# Recognition of a Fusobacterium META domain by an antibody Fv

This site posed a problem of mixed chemistry. A binder had to cover aromatic strand residues (Y57, F59, F66) and a methionine-bearing loop while accommodating the charges of R64, R92, D44 and E52 among them. The target was a META domain-containing protein from Fusobacterium, possibly one domain of it. All structures and binding changes here were computed, not observed.

Target: MYKKIATFLAVGTLLVGCSSIGSGKNNIKNIEKQEFLLTNKYKDANITIAFEGDKVYGFSGVNRYFGGAKIDGDNIEVLNVASTMMAGPEDRMQAESGYIKLLNEADKIEVKNDSIILLTKDNEKLIFEKK

Starting Fv: VH: DVQLQESGPSLVKPSQTLSLTCSVTGDSITSDKWSWIRKFPGNRLEYMGYVDYKGYADYNPSLKSRISITRDTSKNQYYLDLNSVTTEDTATYYCANDLFDYWGQGTLVTVSA VL: DIVLTQSPATLSVTPGNSVSLSCRASQSVNVFLHWYQQKSHESPRLLIKYASTLVSGIPSRFSGSGSGTDFTLSINSVETEDFGMYFCQQLFSGPYTFGGGTKLEIK

Predicted complex (target, then binder):
Amino acid sequence: MYKKIATFLAVGTLLVGCSSIGSGKNNIKNIEKQEFLLTNKYKDANITIAFEGDKVYGFSGVNRYFGGAKIDGDNIEVLNVASTMMAGPEDRMQAESGYIKLLNEADKIEVKNDSIILLTKDNEKLIFEKK
Amino acid sequence: DVQLQESGPSLVKPSQTLSLTCSVTGDSITSDKWSWIRKFPGNRLEYMGYVDYKGYADYNPSLKSRISITRDTSKNQYYLDLNSVTTEDTATYYCANDLFDYWGQGTLVTVSA
Amino acid sequence: DIVLTQSPATLSVTPGNSVSLSCRASQSVNVFLHWYQQKSHESPRLLIKYASTLVSGIPSRFSGSGSGTDFTLSINSVETEDFGMYFCQQLFSGPYTFGGGTKLEIK
């Protein structure tokens, strides 16, 4: 004598939450033209990031890099990153390769007055602090 | 505000070592790469080399046998030594940061007997 | 070494007119090309970084364009303070190299 009625709540998918409106929490103008130092990975490589308009650039351990950045609210897309062609110590070159890979995978951005946090699609964090 | 200033002799005899100092204020020399550039009579600019945030240096291959770029973090200064100079080393010498947005005022060094 | 060829060597212009200065690289430098102004007895002044990014404090009449091997510095409505030497510099591959310069002079 078992009568279990499993009432599944129909999850009304509220798919109409198009929050394309920028919240203003990530005000990139507060960090424009300022270099921020990467602090949570590759600490000995002196890696930096800066934003200027729709551009991203910095030092990646051996080389300087320059690319596009589309920022919409807390979303970021890094595009077409180019690097200079310098050689350097193997450990810095490995750090650079790892950093550029993560930078190209950036998905979310959080901007504070003294820090920038990038989050990749695989949940890797890049934490940058004001120099 | 970052400021750079070159200092050193204005006259050096052939075969001697040219030694210059760049004094940096407004930033620590451990936070950037720091370069030497020179301008010859006739407006030709030559990049000479740099010392980086850990004290490693790299040089223009044309100068590599004669040049040394070093630093002293306690004085916030970095240095150029150019050995065995000739009259062809007569130039205005500049120090600059890695982005080349800050330059010293330049110092003319004449190599003459 | 990457050779940068600037043309023309001298450009005479009446203030108020616009000019373009050319820098051609012997091989691709991507966007890693900077433009400088240098007046007599002064240090070089960075105008444009990464081929087209205007430096803070530089008048908006200056602009840069190009990538790869062909680059242009444009000055819209030249002013009397703009006369002097202009240099391009590649920072793509060591050793960094400069162009031979373009002298901008009053016509």

Numbering is sequential along each chain. Binder residues are marked VH or VL, and unmarked residues are the target's. Each trial was compared with the incumbent, the best design up to that point.

Trial 1. VH D98T with VL F92I was predicted to be severely damaging. VH D98 had formed a salt bridge with R64, while VL F92 had lain against T84 and M85. The variant could not be docked reliably, so its contacts were unknown. Losing either the charge or the ring might have been responsible.

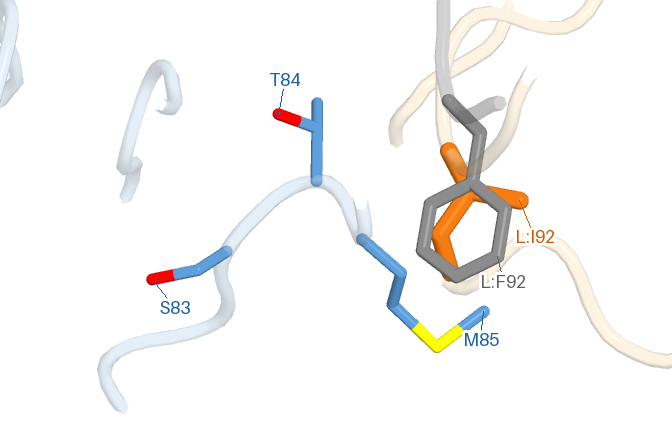
VL F92I beside S83, T84 and M85, with the old side chain gray, the new one orange and target residues blue. These views use one predicted model apiece and draw its polar contacts as dashes; a bond that most other predictions lack is treated as absent in the text.

Trial 2. With VL Y50M and VL S93G, predicted affinity fell. The tyrosine had touched Y57 and F66 and hydrogen-bonded to R64, whereas methionine kept only F66. VL 93 merely grazed M85 and M86 in either form. The lost ring and hydroxyl were the likelier cause, although the pose also shifted.

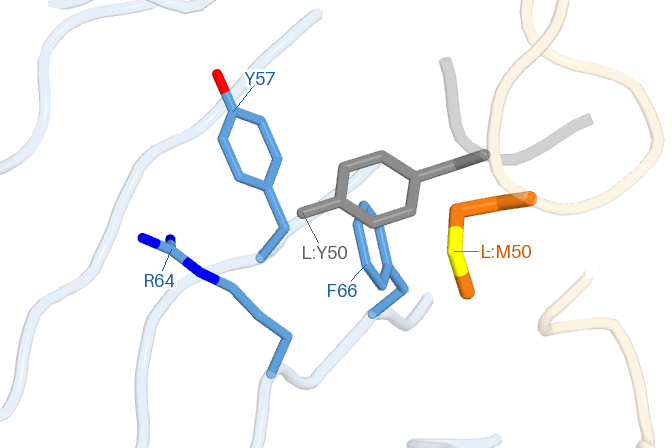
VL Y50M with Y57, R64 and F66.

Trial 3. VH K33R with VH Y53F was computed to be favorable, and the variant became the incumbent. Arginine kept the lysine's contact with F59 and added a hydrogen bond to the V62 backbone. Phenylalanine stayed against N46 and F59 but gave up the tyrosine's hydrogen bond to the A45 backbone and its packing with A45 and R92. The longer reach of arginine may have outweighed those losses, but neither mutation was tested alone.

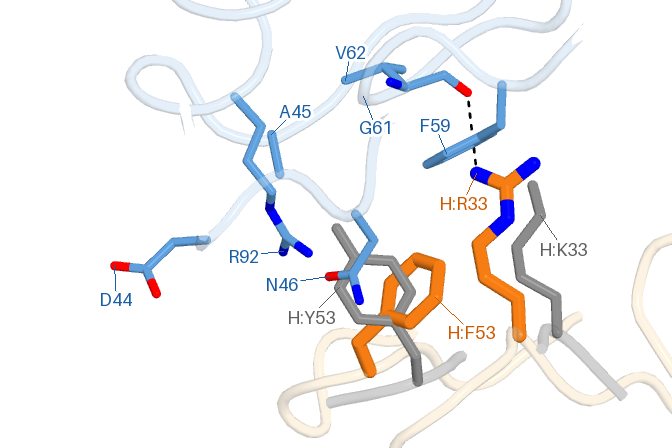
VH Y53F and VH K33R with D44, A45, N46, F59, G61, V62 and R92.

Trial 4. Predicted affinity fell sharply with VH Y56R and VL F32Y. The arginine retained contact with P89 and paired with D91, but brought positive charge close to R92. VL F32 had spanned R64, Y65, F66, A82, S83 and T84. Tyrosine hydrogen-bonded to the A82 backbone and otherwise kept only S83 and T84. The new polar bonds apparently did not offset repulsion, lost packing or both.

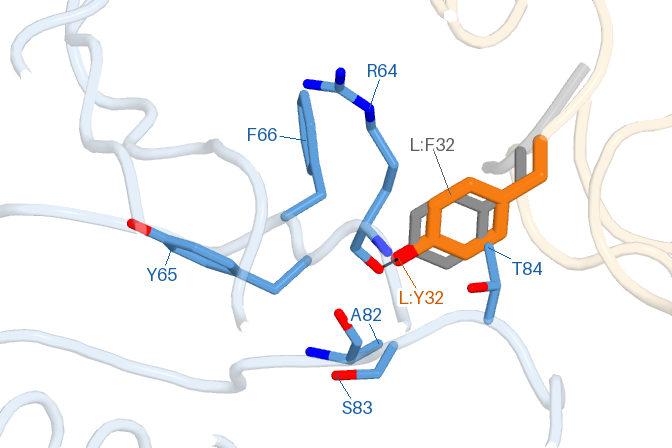
VL F32Y with R64, Y65, F66 and A82 to T84.

Trial 5. VL F32I with VL Y50H was computed to be strongly unfavorable. Isoleucine reached only F66, S83 and T84, and histidine kept F66 but lost Y57. Both smaller side chains seemed to leave the strand surface less well covered.

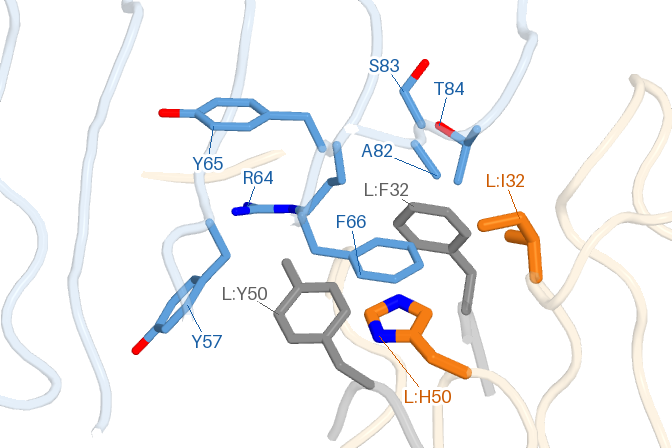
VL F32I and VL Y50H with Y57, R64, Y65, F66 and A82 to T84.

Trial 6. For VH D52Q with VL F92S, the prediction was severe damage. Glutamine exchanged the aspartate's salt bridge with R92 for a hydrogen bond to the A87 backbone. Serine preserved the backbone-to-backbone hydrogen bond with M85 but lost the ring's packing on T84 and M85, and the pose moved. The backbone bond alone was apparently too little to hold the original arrangement.

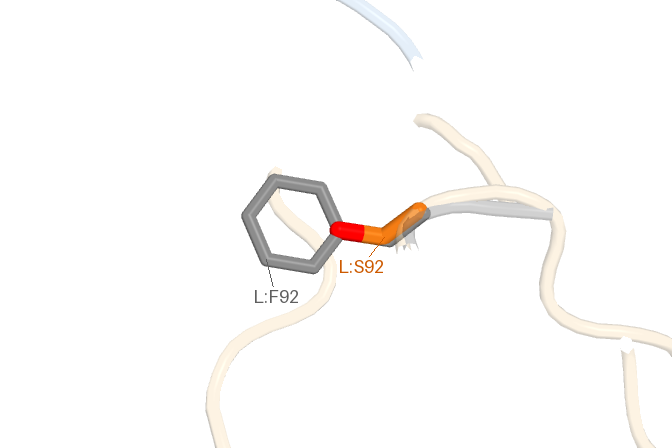
VL F92S, with the old binder laid onto the new pose and no target residue close enough to draw.

Trial 7. Combining VH D52Q with VL K49N made predicted affinity fall steeply. Glutamine again lost the R92 salt bridge, this time only brushing F59. The framework lysine had rested on Y57, while the shorter asparagine made no lasting contact. The shared mutation cast suspicion on the missing carboxylate without isolating it.

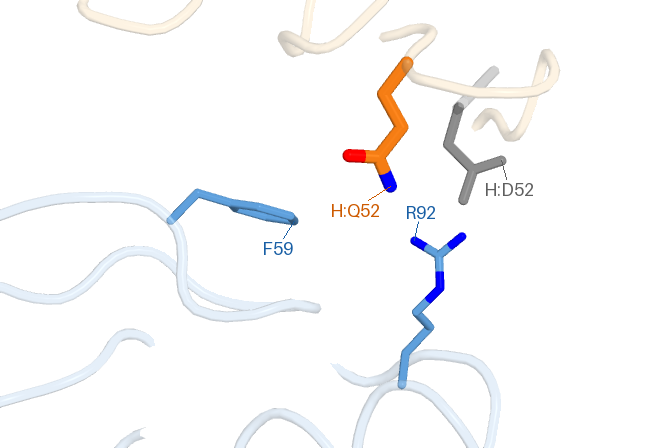
VH D52Q with F59 and R92.

Trial 8. VH S31G with VL F32I was predicted to be highly damaging. Glycine removed only a marginal contact with K131. Isoleucine once more lost R64, Y65 and A82, and the packing of VL Y50 on Y57 and VL F92 on T84 also disappeared. This suggested that the flat ring of VL F32 helped seat its neighbors.

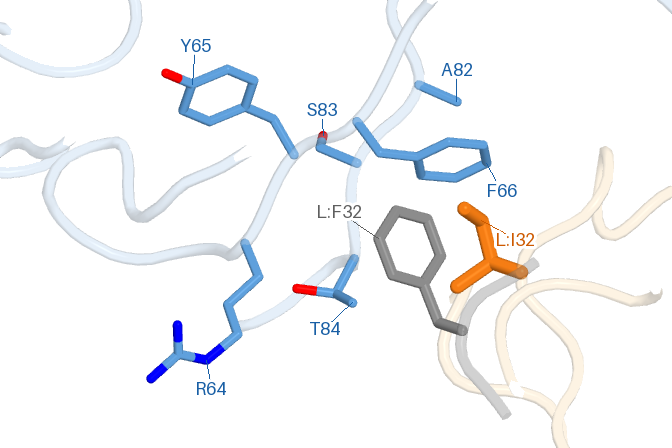
VL F32I with R64, Y65, F66 and A82 to T84.

Trial 9. The pair VH Y56V and VL V31Y was computed to be unfavorable. Valine no longer reached P89, and the larger residue at VL 31 touched only F66, as before. Aromatic rings pack well against proline, so that lost contact was a plausible cost.

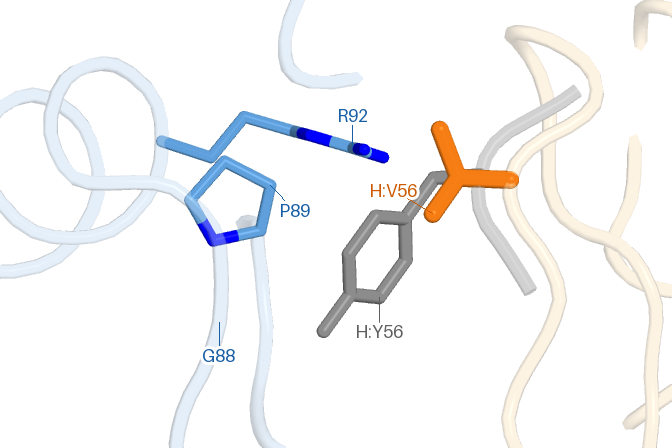
VH Y56V with G88, P89 and R92.

Trial 10. A large fall in predicted affinity followed VH D52S with VL G94Y. Serine lost the R92 salt bridge and found no replacement. Tyrosine packed against M86, which glycine had scarcely reached. Every replacement of VH D52 had now fared badly, pointing to a need for negative charge, though the bulky tyrosine could also have contributed.

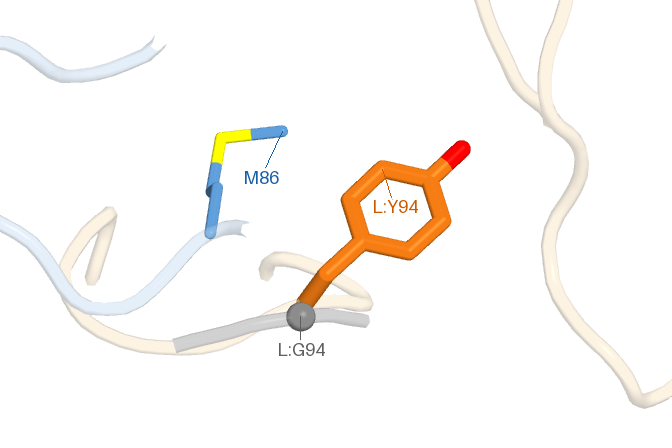
VL G94Y with M86.

Trial 11. VL N30D with VL F32K was computed to be very unfavorable. VL N30 had only skimmed A82, whereas VL F32 had been broadly engaged. No trustworthy pose emerged. A lysine near R64, in place of a nonpolar ring, offered a possible explanation.

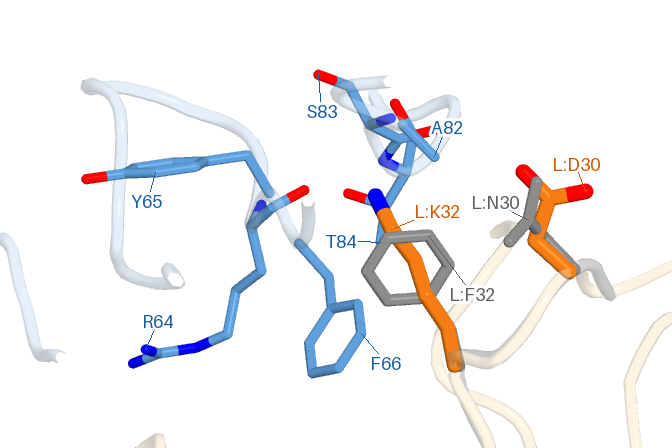
VL F32K and VL N30D, laid onto the earlier design's pose, with R64, Y65, F66 and A82 to T84.

Trial 12. With VL F32Q and VL S93I, predicted affinity fell markedly. Glutamine made only glancing contacts across the patch that phenylalanine had covered. Isoleucine packed against M85 more closely than serine had, but this apparently could not make up for the ring.

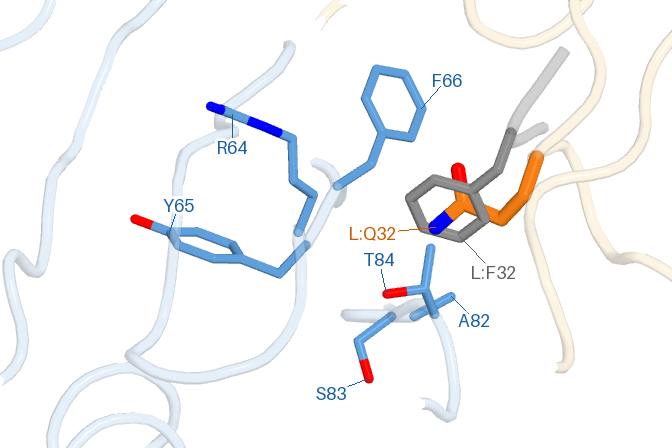
VL F32Q with R64, Y65, F66 and A82 to T84.

Trial 13. VH L99M with VL G94S was predicted to be advantageous, and both mutations were carried forward. Methionine lay against R64 just as leucine had, so the contacts did not explain any effect there. Serine turned a marginal approach to M86 into packing. It may have supplied that contact without the bulk of tyrosine, although the two trials had different partner mutations.

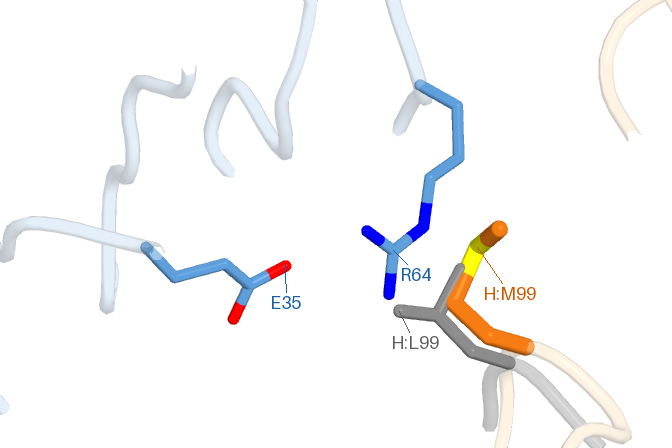
VH L99M with E35 and R64.

Trial 14. Predicted affinity rose with VH K54Q and VL T53L, and the incumbent took on both. Glutamine gave up the lysine's salt bridge with D44 but hydrogen-bonded to the D44 backbone and to R92, against which it also packed. A neutral amide plausibly suited a position between opposite charges. Leucine traded the threonine's hydrogen bond to K55 for packing on E52, Y57 and F66, extending the nonpolar cover of the strands. Either mutation could have supplied the gain.

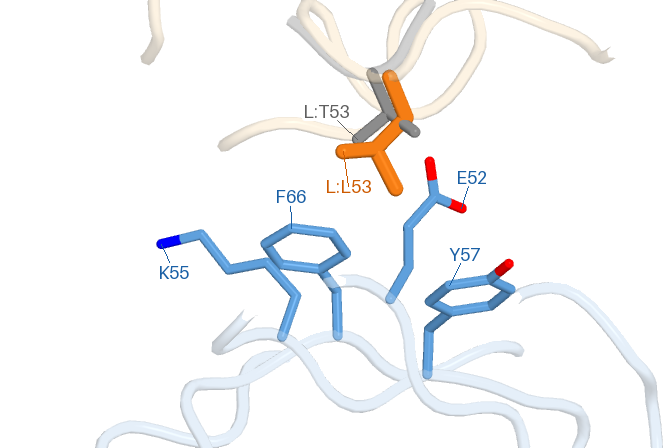
VL T53L with E52, K55, Y57 and F66.

The best design was that of trial 14, carrying VH K33R, Y53F, K54Q and L99M and VL T53L and G94S. Its interface was modelled with confidence, and its predicted binding was far better than that of the starting Fv.

Final Fv: VH: DVQLQESGPSLVKPSQTLSLTCSVTGDSITSDRWSWIRKFPGNRLEYMGYVDFQGYADYNPSLKSRISITRDTSKNQYYLDLNSVTTEDTATYYCANDMFDYWGQGTLVTVSA VL: DIVLTQSPATLSVTPGNSVSLSCRASQSVNVFLHWYQQKSHESPRLLIKYASLLVSGIPSRFSGSGSGTDFTLSINSVETEDFGMYFCQQLFSSPYTFGGGTKLEIK

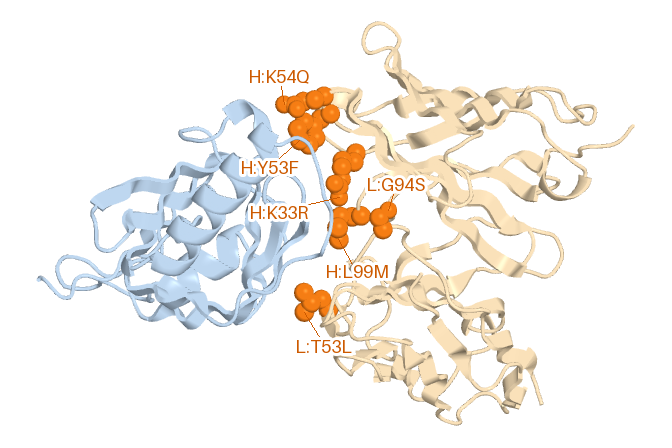
The final complex, with the target pale blue, the binder pale orange and side chains that differ from the start as orange spheres.

The predictions favored an aromatic core flanked by matched charges, with the caveat that mutations were always tested in pairs. The core comprised phenylalanine at VL 32 across R64 to F66 and A82 to T84, tyrosine at VL 50 on Y57 and F66, and phenylalanine at VL 92 on T84 and M85. Aspartates at VH 52 and VH 98 answered R92 and R64.

Around these, the predictions favored arginine at VH 33 reaching the V62 backbone, rings at VH 53 and VH 56 against F59 and P89, and a neutral amide at VH 54. Methionine at VH 99, leucine at VL 53 and a small serine at VL 94 completed the packing. They argued against neutralizing either aspartate, adding positive charge at VH 56 beside R92, shrinking the core rings, or replacing VL F32, even with tyrosine.